Biochemist: The target is a two-component transcriptional regulator from Acetobacteraceae, possibly one domain of it: MPDRVSVLLVEDDFLIRACLAEFLQDQDLVVHEADSQAEALLHLDSTAPVSVVITDISLPDGDGRAVAQHARARRPTMPVIYISGYGDTVAREHDAFSRFISKPYSMRDVLDAVRALTQAAPARQ

The starting binder is a nanobody: QLQLVESGGGLVQAGGSMRLSCAASRNFDIDLVGWHRQAPGKQRELVAKIRKGRSGAADSVKGRFTISRDNTKNTVYLQMNSLKVEDTAVYYCAAIEGDDLQKYWGQGTQVTVSS

In silico complex, binder last:
Amino acid sequence: MPDRVSVLLVEDDFLIRACLAEFLQDQDLVVHEADSQAEALLHLDSTAPVSVVITDISLPDGDGRAVAQHARARRPTMPVIYISGYGDTVAREHDAFSRFISKPYSMRDVLDAVRALTQAAPARQ
Amino acid sequence: QLQLVESGGGLVQAGGSMRLSCAASRNFDIDLVGWHRQAPGKQRELVAKIRKGRSGAADSVKGRFTISRDNTKNTVYLQMNSLKVEDTAVYYCAAIEGDDLQKYWGQGTQVTVSS
């Protein structure tokens, strides 16, 4: 059986985090939750697999870009989905490993970004 | 627009019971509902939450408060037993609805527990 995609979801609002986590789990994703930069970094330092990081840019104890930098120090190609709010300063260039989603967003937008970043690239001959 | 209206608050003696209701203006689809409270001079805190029949309560009220949902009435209840003076607060109902994670708050209902 292929391994399921695993998500590290970094969101400080517990109601939003619970809803989004359950939605992604219903889509057969493994979801690990973090409510802060500190908790996210502890998870990234563990041996649990992470296929993609979903993080708010603004966190109560830091910044989602710092979470991404930490993840990419170990795995430079770590896919990251950034969630930006109205007050966030946003560099919004999508690339092969990054997606930016503005609030308000739909949970489907998040799922689509996960699938876009975690699906295998077409085979090269 | 989803509207949430809390009711059932008031004055109660310590050791007593009270049930709060959170009535929604329409059916909830894919919703999480939480009860929060804010005591004078304190930050708002989660008290209990429910989604898809799974429920939980904060440690400070565990075993005394129970959240439940009646889907036929679009209403969520907070049953509060063994009330203490420190449970005195404004209680707020909050809900997350829809694919776009819209968050809604009620206006709150005062609960006052007298010794």
């Amino acid at each position: 059986m292929p391994d399921r995609v695993s998500v590290l979801l970094v969101e400080d609002d517990f109601l939003i985090r619970a809803c989004l986590a359950e939605f992604l789990q219903d889509q057969d994703l493994v979801v690990h939750e973090a409510d802060s930069q500190a908790e996210a970094l502890l998870h990234l330092d563990s041996t649990a697999p992470v296929s993609v990081v979903i993080t708010d840019i603004s966190l109560p104890d830091g910044d989602g870009r710092a979470v991404a930098q930490h993840a990419r120090a170990r795995r430079p190609t770590m896919p990251v989905i950034y969630i930006s709010g109205y007050g966030d300063t946003v560099a919004r260039e999508h690339d092969a490993f990054s997606r930016f989603i503005s609030k308000p967003y739909s949970m489907r937008d998040v799922l689509d970004a996960v699938r876009a970043l975690t699906q295998a690239a077409p085979a090269r001959q | 627009q989803l509207q949430l209206v809390e009711s059932g608050g008031g004055l109660v003696q310590a050791g007593g019971s009270m049930r709060l209701s959170c009535a929604a203006s329409r059916n909830f689809d894919i919703d999480l509902v939480g009860w929060h409270r804010q005591a004078p001079g304190k930050q708002r805190e989660l008290v209990a939450k429910i989604r898809k029949g799974r429920s939980g309560a904060a440690d400070s009220v565990k075993g005394r408060f129970t959240i439940s949902r009646d889907n036929t009435k679009n209403t969520v209840y907070l049953q509060m037993n063994s009330l203490k003076v420190e449970d005195t607060a404004v209680y707020y109902c909050a809900a997350i609805e829809g694919d776009d994670l819209q968050k809604y708050w009620g206006q709150g209902t005062q609960v006052t527990v007298s010794s």

Where do they meet?

Structural biologist: The site is a helical face of the target running from Phe14 to Asp26, with Asp13 and the Pro104 to Met107 stretch alongside. All structures and binding outcomes here are computed predictions, and none has been measured. Numbering is sequential along each chain and follows no antibody scheme.

Biochemist: The first candidate has Gly98→Val and Leu101→Trp in CDR3. Gly98 grazes the target's Met107, while Leu101 rests on that residue and Tyr105. Do these mutations gain affinity?

Structural biologist: No, predicted affinity falls, and no reliable pose emerges. The added bulk may be hard to fit, but neither mutation can be blamed alone.

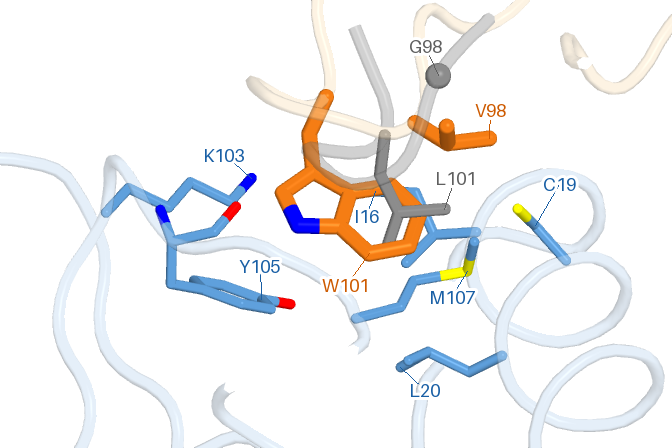
Gly98→Val and Leu101→Trp, with old side chains gray, new ones orange, and target residues including Cys19, Tyr105 and Met107 blue. These views use one predicted model apiece and draw its polar contacts as dashes; the text counts only contacts that most of the models share.

Biochemist: Gly34 in CDR1 lightly touches the target's Leu15. After Gly34→Asn, how well does the nanobody bind?

Structural biologist: Less well than before, by prediction. Its placement becomes uncertain, perhaps because there is little room for a side chain here.

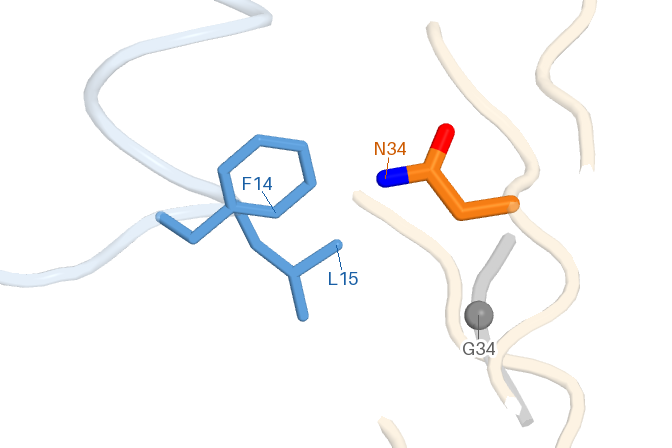
Gly34→Asn near the target's Phe14 and Leu15.

Biochemist: Ile96 in CDR3 lies against the target's Leu15 and Cys19. Is Ile96→Asn stronger or weaker than the best design so far?

Structural biologist: It is predicted to be weaker, with no dependable pose. A polar amide probably suits this hydrophobic patch poorly.

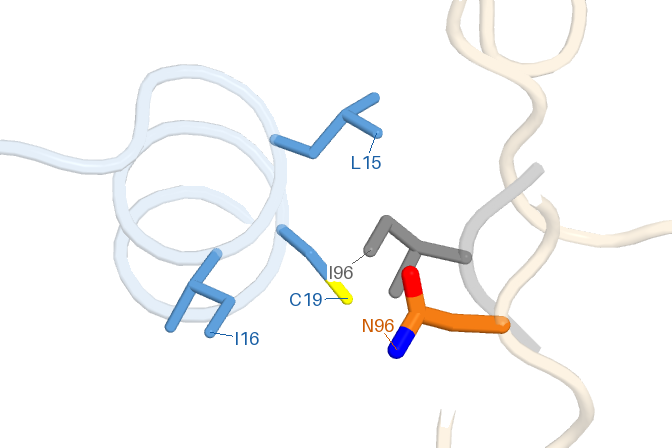
Ile96→Asn with the target's Leu15, Ile16 and Cys19.

Biochemist: Back to Leu101, on the target's Tyr105 and Met107. Is complex formation favored or disfavored by Leu101→Met?

Structural biologist: Strongly favored in the prediction, so it is carried forward. Met101 keeps those partners, adds the target's Ile16, Cys19 and Ser106, and forms a backbone hydrogen bond with Tyr105. The flexible, unbranched chain likely reaches farther between the helix and the loop. Elsewhere, the binder's Asp31, Arg51 and Arg54 gain the target's Cys19, Phe23 and Asp26 respectively, while the binder's Asp99 lets go of Met107.

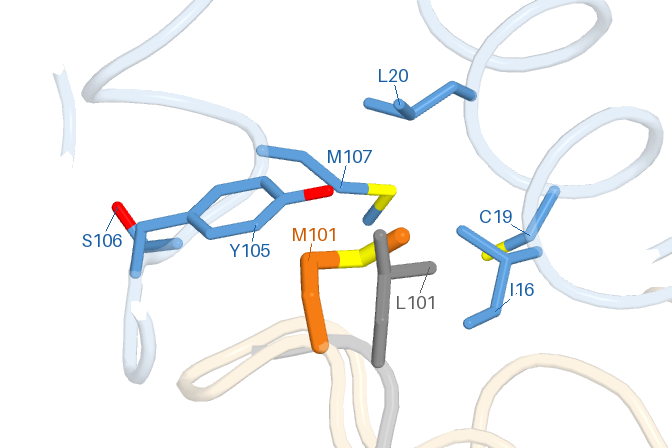
Leu101→Met among the target's Ile16, Cys19, Leu20, Tyr105, Ser106 and Met107.

Biochemist: The binder's Ile96 now touches the target's Leu15, Ile16 and Cys19. Does Ile96→Thr gain affinity?

Structural biologist: No, computed affinity drops sharply, and the binder cannot be placed reliably. Threonine keeps the branching but is smaller and more polar. Together with asparagine, it suggests that this position needs hydrophobic bulk.

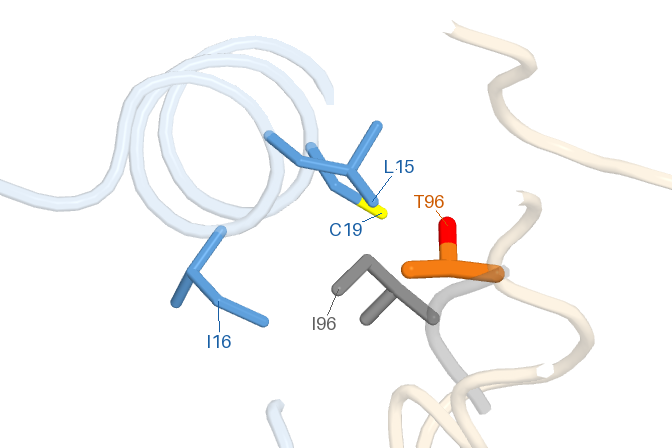
Ile96→Thr with the target's Leu15, Ile16 and Cys19.

Biochemist: Ala94 in CDR3 just brushes the target's Leu15. How is binding after Ala94→Leu?

Structural biologist: It is expected to be much poorer. There is no trustworthy pose, but leucine may crowd a space that alanine fits.

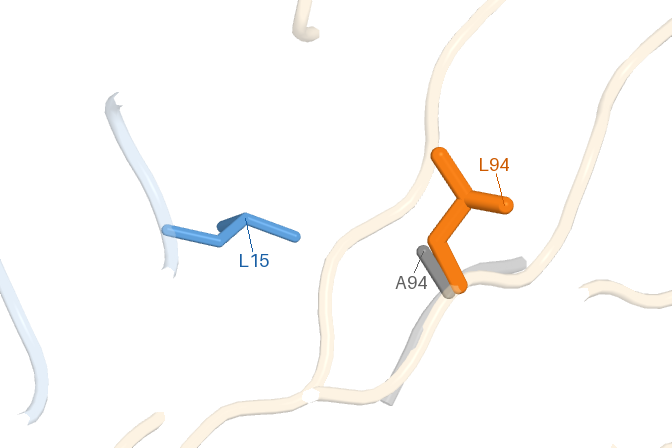
Ala94→Leu laid onto the earlier design's pose, beside the target's Leu15.

Biochemist: The binder's Gly98 now shares a backbone hydrogen bond with the target's Met107. Is the Gly98→Pro candidate stronger or weaker?

Structural biologist: Stronger in the prediction, and it becomes the best design so far. Proline keeps the hydrogen bond and adds packing against Met107. Its ring may also hold the loop in a suitable shape.

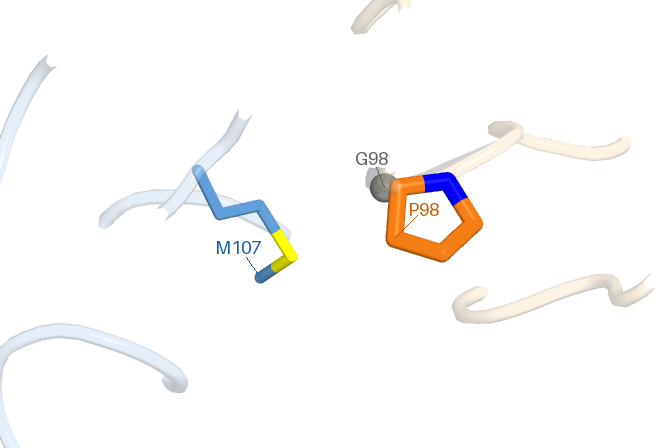
Gly98→Pro beside the target's Met107.

Biochemist: Neither Asp29 in CDR1 nor Ser55 in CDR2 has a lasting target contact. Do Asp29→Lys and Ser55→Thr together favor or disfavor the complex?

Structural biologist: They are predicted to favor it, and both are kept. Neither new residue touches the target consistently, so contacts do not explain the gain, and the two effects cannot be separated.

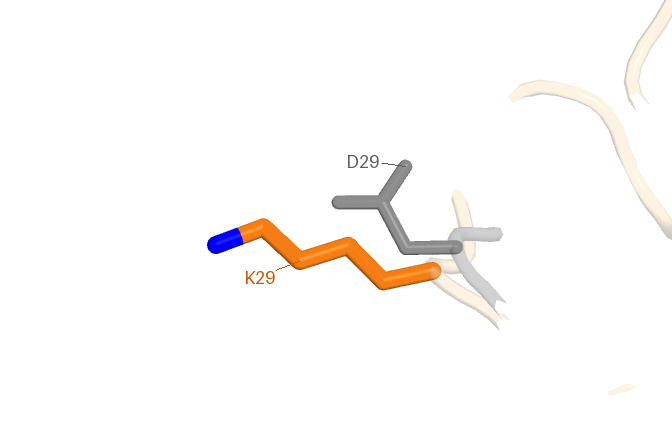
Asp29→Lys, with no target residue close enough to draw.

Biochemist: Arg51 in CDR2 leans on the target's Glu22 and Phe23, forming salt bridges with Glu22 and Asp26. Is Arg51→Glu a gain-of-affinity mutation?

Structural biologist: No, it greatly reduces modelled affinity. Glu51 touches only the target's Ala18, and the binder's Lys49 loses its salt bridge to Glu22, among other rearrangements. The acidic patch probably repels the new negative charge.

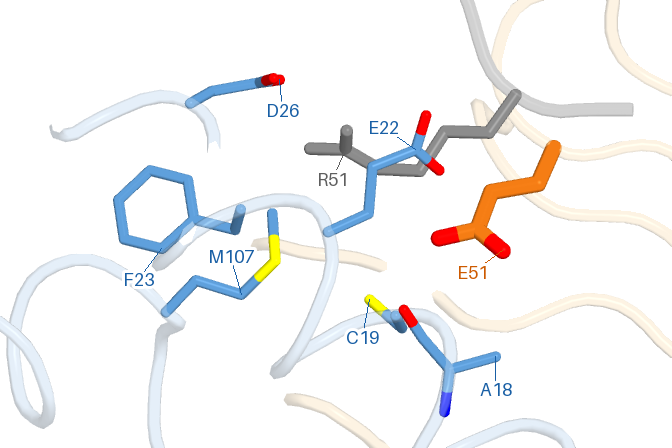
Arg51→Glu with target residues including Ala18, Glu22, Phe23 and Asp26.

Biochemist: Arg54 in CDR2 pairs with the target's Glu22, and Asp99 in CDR3 skims its Tyr105 and Ser106. How well does a candidate with Arg54→Lys and Asp99→Asn bind?

Structural biologist: Less well, the prediction says. Lys54 has no persistent partner, and Asn99 only grazes the target's Met107. The lost salt bridge is a plausible cause, though neither mutation is tested alone.

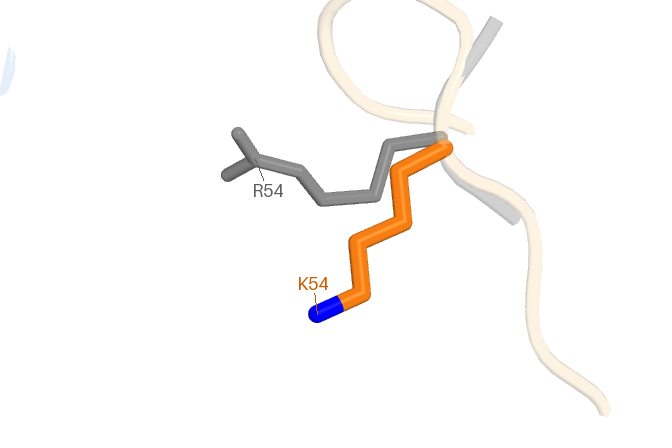
Arg54→Lys, with the old binder laid onto the new pose and no target residue near enough to draw.

Biochemist: Return to the binder's Arg51, spanning the target's Glu22, Phe23 and Asp26. Is Arg51→Asn stronger or weaker than the best design so far?

Structural biologist: Far weaker, as computed. Asn51 touches Glu22 and hydrogen-bonds to it, but both salt bridges and the Phe23 contact are gone. Since a neutral replacement also suffers, arginine's positive charge and reach probably both matter.

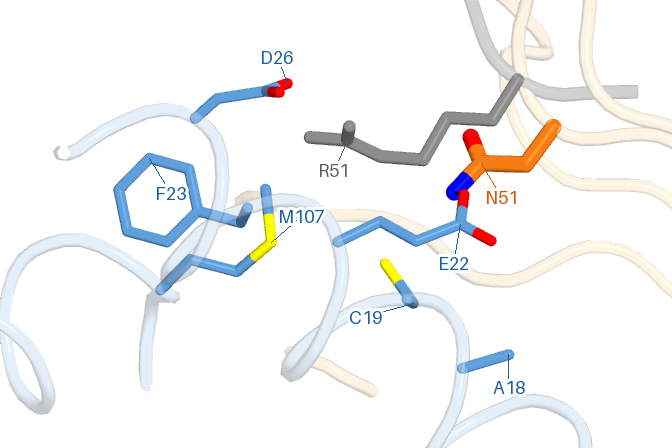
Arg51→Asn with target residues including Glu22, Phe23 and Asp26.

Biochemist: The binder's Lys103, in CDR3, lies against the target's Asp13 and Leu15, with a salt bridge to Asp13. Does Lys103→Ser favor or disfavor the complex?

Structural biologist: It is predicted to disfavor it. Serine still touches Leu15 and hydrogen-bonds to Asp13, which seems a poor substitute for a charge pair. The binder's Pro98 also loses its packing against the target's Met107.

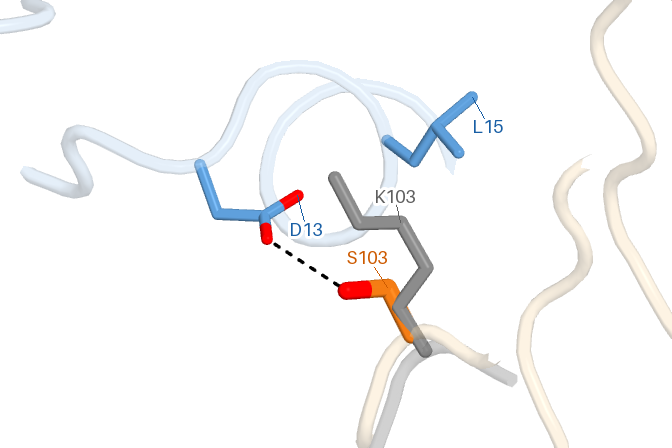
Lys103→Ser with the target's Asp13 and Leu15.

Biochemist: The binder's Met101 now nestles among the target's Cys19, Leu20, Tyr105, Ser106 and Met107. Does Met101→Tyr gain affinity?

Structural biologist: No, predicted affinity falls steeply. The pose shifts, and Tyr101 retains only Cys19 and Met107, losing the backbone bond to Tyr105. A rigid ring probably cannot follow methionine's path.

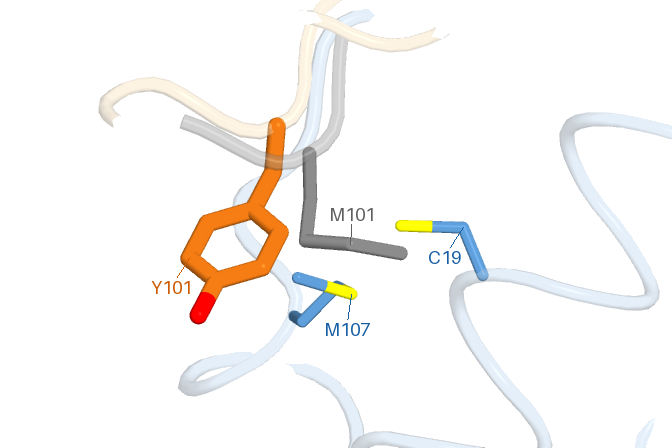
Met101→Tyr by the target's Cys19 and Met107, with the old binder laid onto the new pose.

Biochemist: Lys52 in CDR2 now makes only glancing contact with the target's Asp26. How is binding after Lys52→Asn?

Structural biologist: It is expected to be poorer. Asparagine brushes Asp26 too, so contacts offer no explanation, although positive charge near the acidic patch may help at a distance.

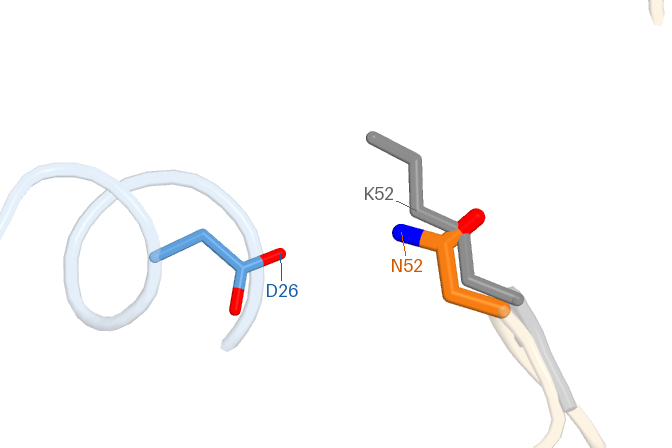
Lys52→Asn near the target's Asp26.

Biochemist: The binder's Pro98 has both packing and a backbone hydrogen bond with the target's Met107. Is Pro98→Leu stronger or weaker?

Structural biologist: Much weaker in the prediction. Leucine still touches Met107, but the hydrogen bond disappears, as does the salt bridge from the binder's Arg54 to the target's Glu22. Glycine and proline both make that hydrogen bond, suggesting that loop shape matters more than bulk here.

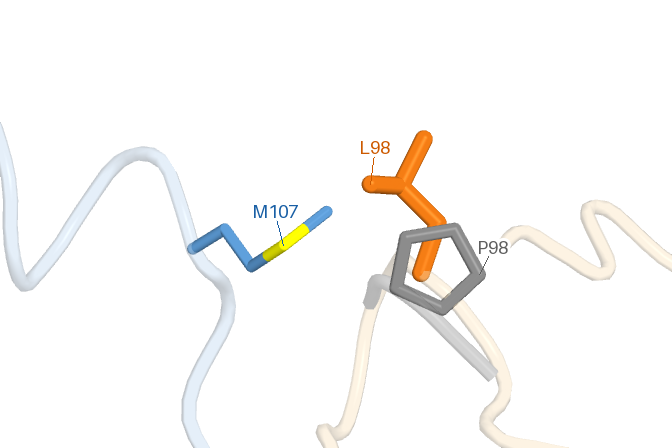
Pro98→Leu beside the target's Met107.

Biochemist: The binder's Ala94 skims the target's Leu15, while Met101 sits between the target's helix and its Tyr105 loop. Do Ala94→Met and Met101→Tyr together favor or disfavor the complex?

Structural biologist: They are computed to disfavor it strongly, leaving no credible pose. Both may contribute, since tyrosine at 101 and a larger residue at 94 each fare badly alone.

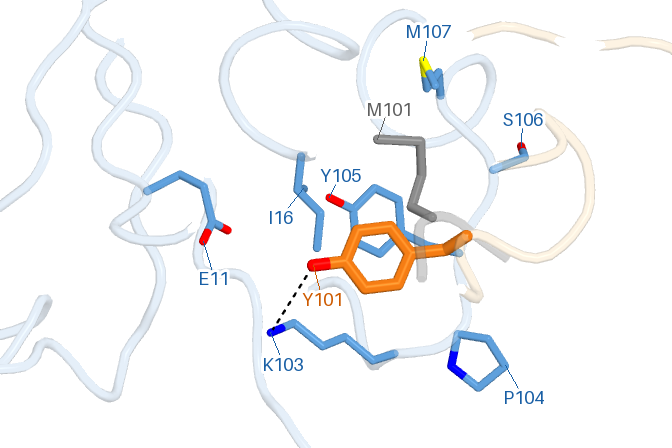
Met101→Tyr in the double mutant, with target residues including Ile16, Pro104, Tyr105 and Met107.

Biochemist: Which design is best overall?

Structural biologist: The one carrying Asp29→Lys, Ser55→Thr, Gly98→Pro and Leu101→Met: QLQLVESGGGLVQAGGSMRLSCAASRNFKIDLVGWHRQAPGKQRELVAKIRKGRTGAADSVKGRFTISRDNTKNTVYLQMNSLKVEDTAVYYCAAIEPDDMQKYWGQGTQVTVSS

It is predicted to bind far better than the starting nanobody, and its interface is modelled with confidence.

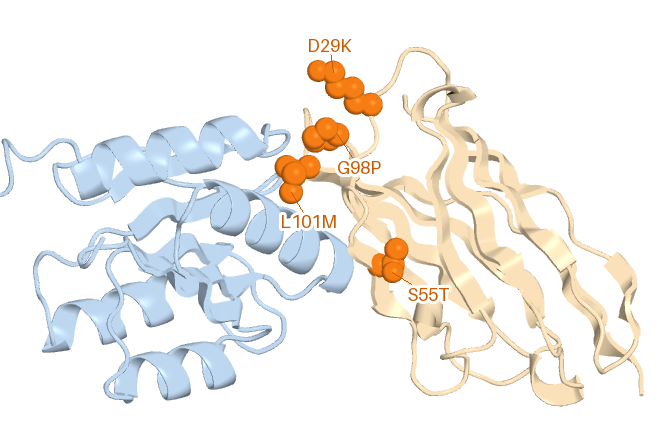
The whole final complex, with the target pale blue, the binder pale orange, and side chains that differ from the start as orange spheres.

Biochemist: So what does this target want from a binder?

Structural biologist: The predictions favor a hydrophobic center flanked by positive charges. In the center, the binder's Ile96 covers the target's Leu15, Ile16 and Cys19, while a flexible Met101 reaches between the target's helix and its Tyr105 loop. Backbone hydrogen bonds from Met101 and Pro98 secure the target's Tyr105 and Met107. The binder's Leu32, His36 and Leu46 add packing around the target's Phe14 and Leu15, though no candidate varies them.

At the edges, the predictions favor long, basic side chains: Arg51 above all, with Lys49, Lys52 and Arg54, near the target's Glu22 and Asp26, and the binder's Lys103 at the target's Asp13. They argue against removing positive charge at binder positions 51, 52 or 103, and against polar residues at 96, added bulk at 34 or 94, leucine at 98, or an aromatic ring at 101.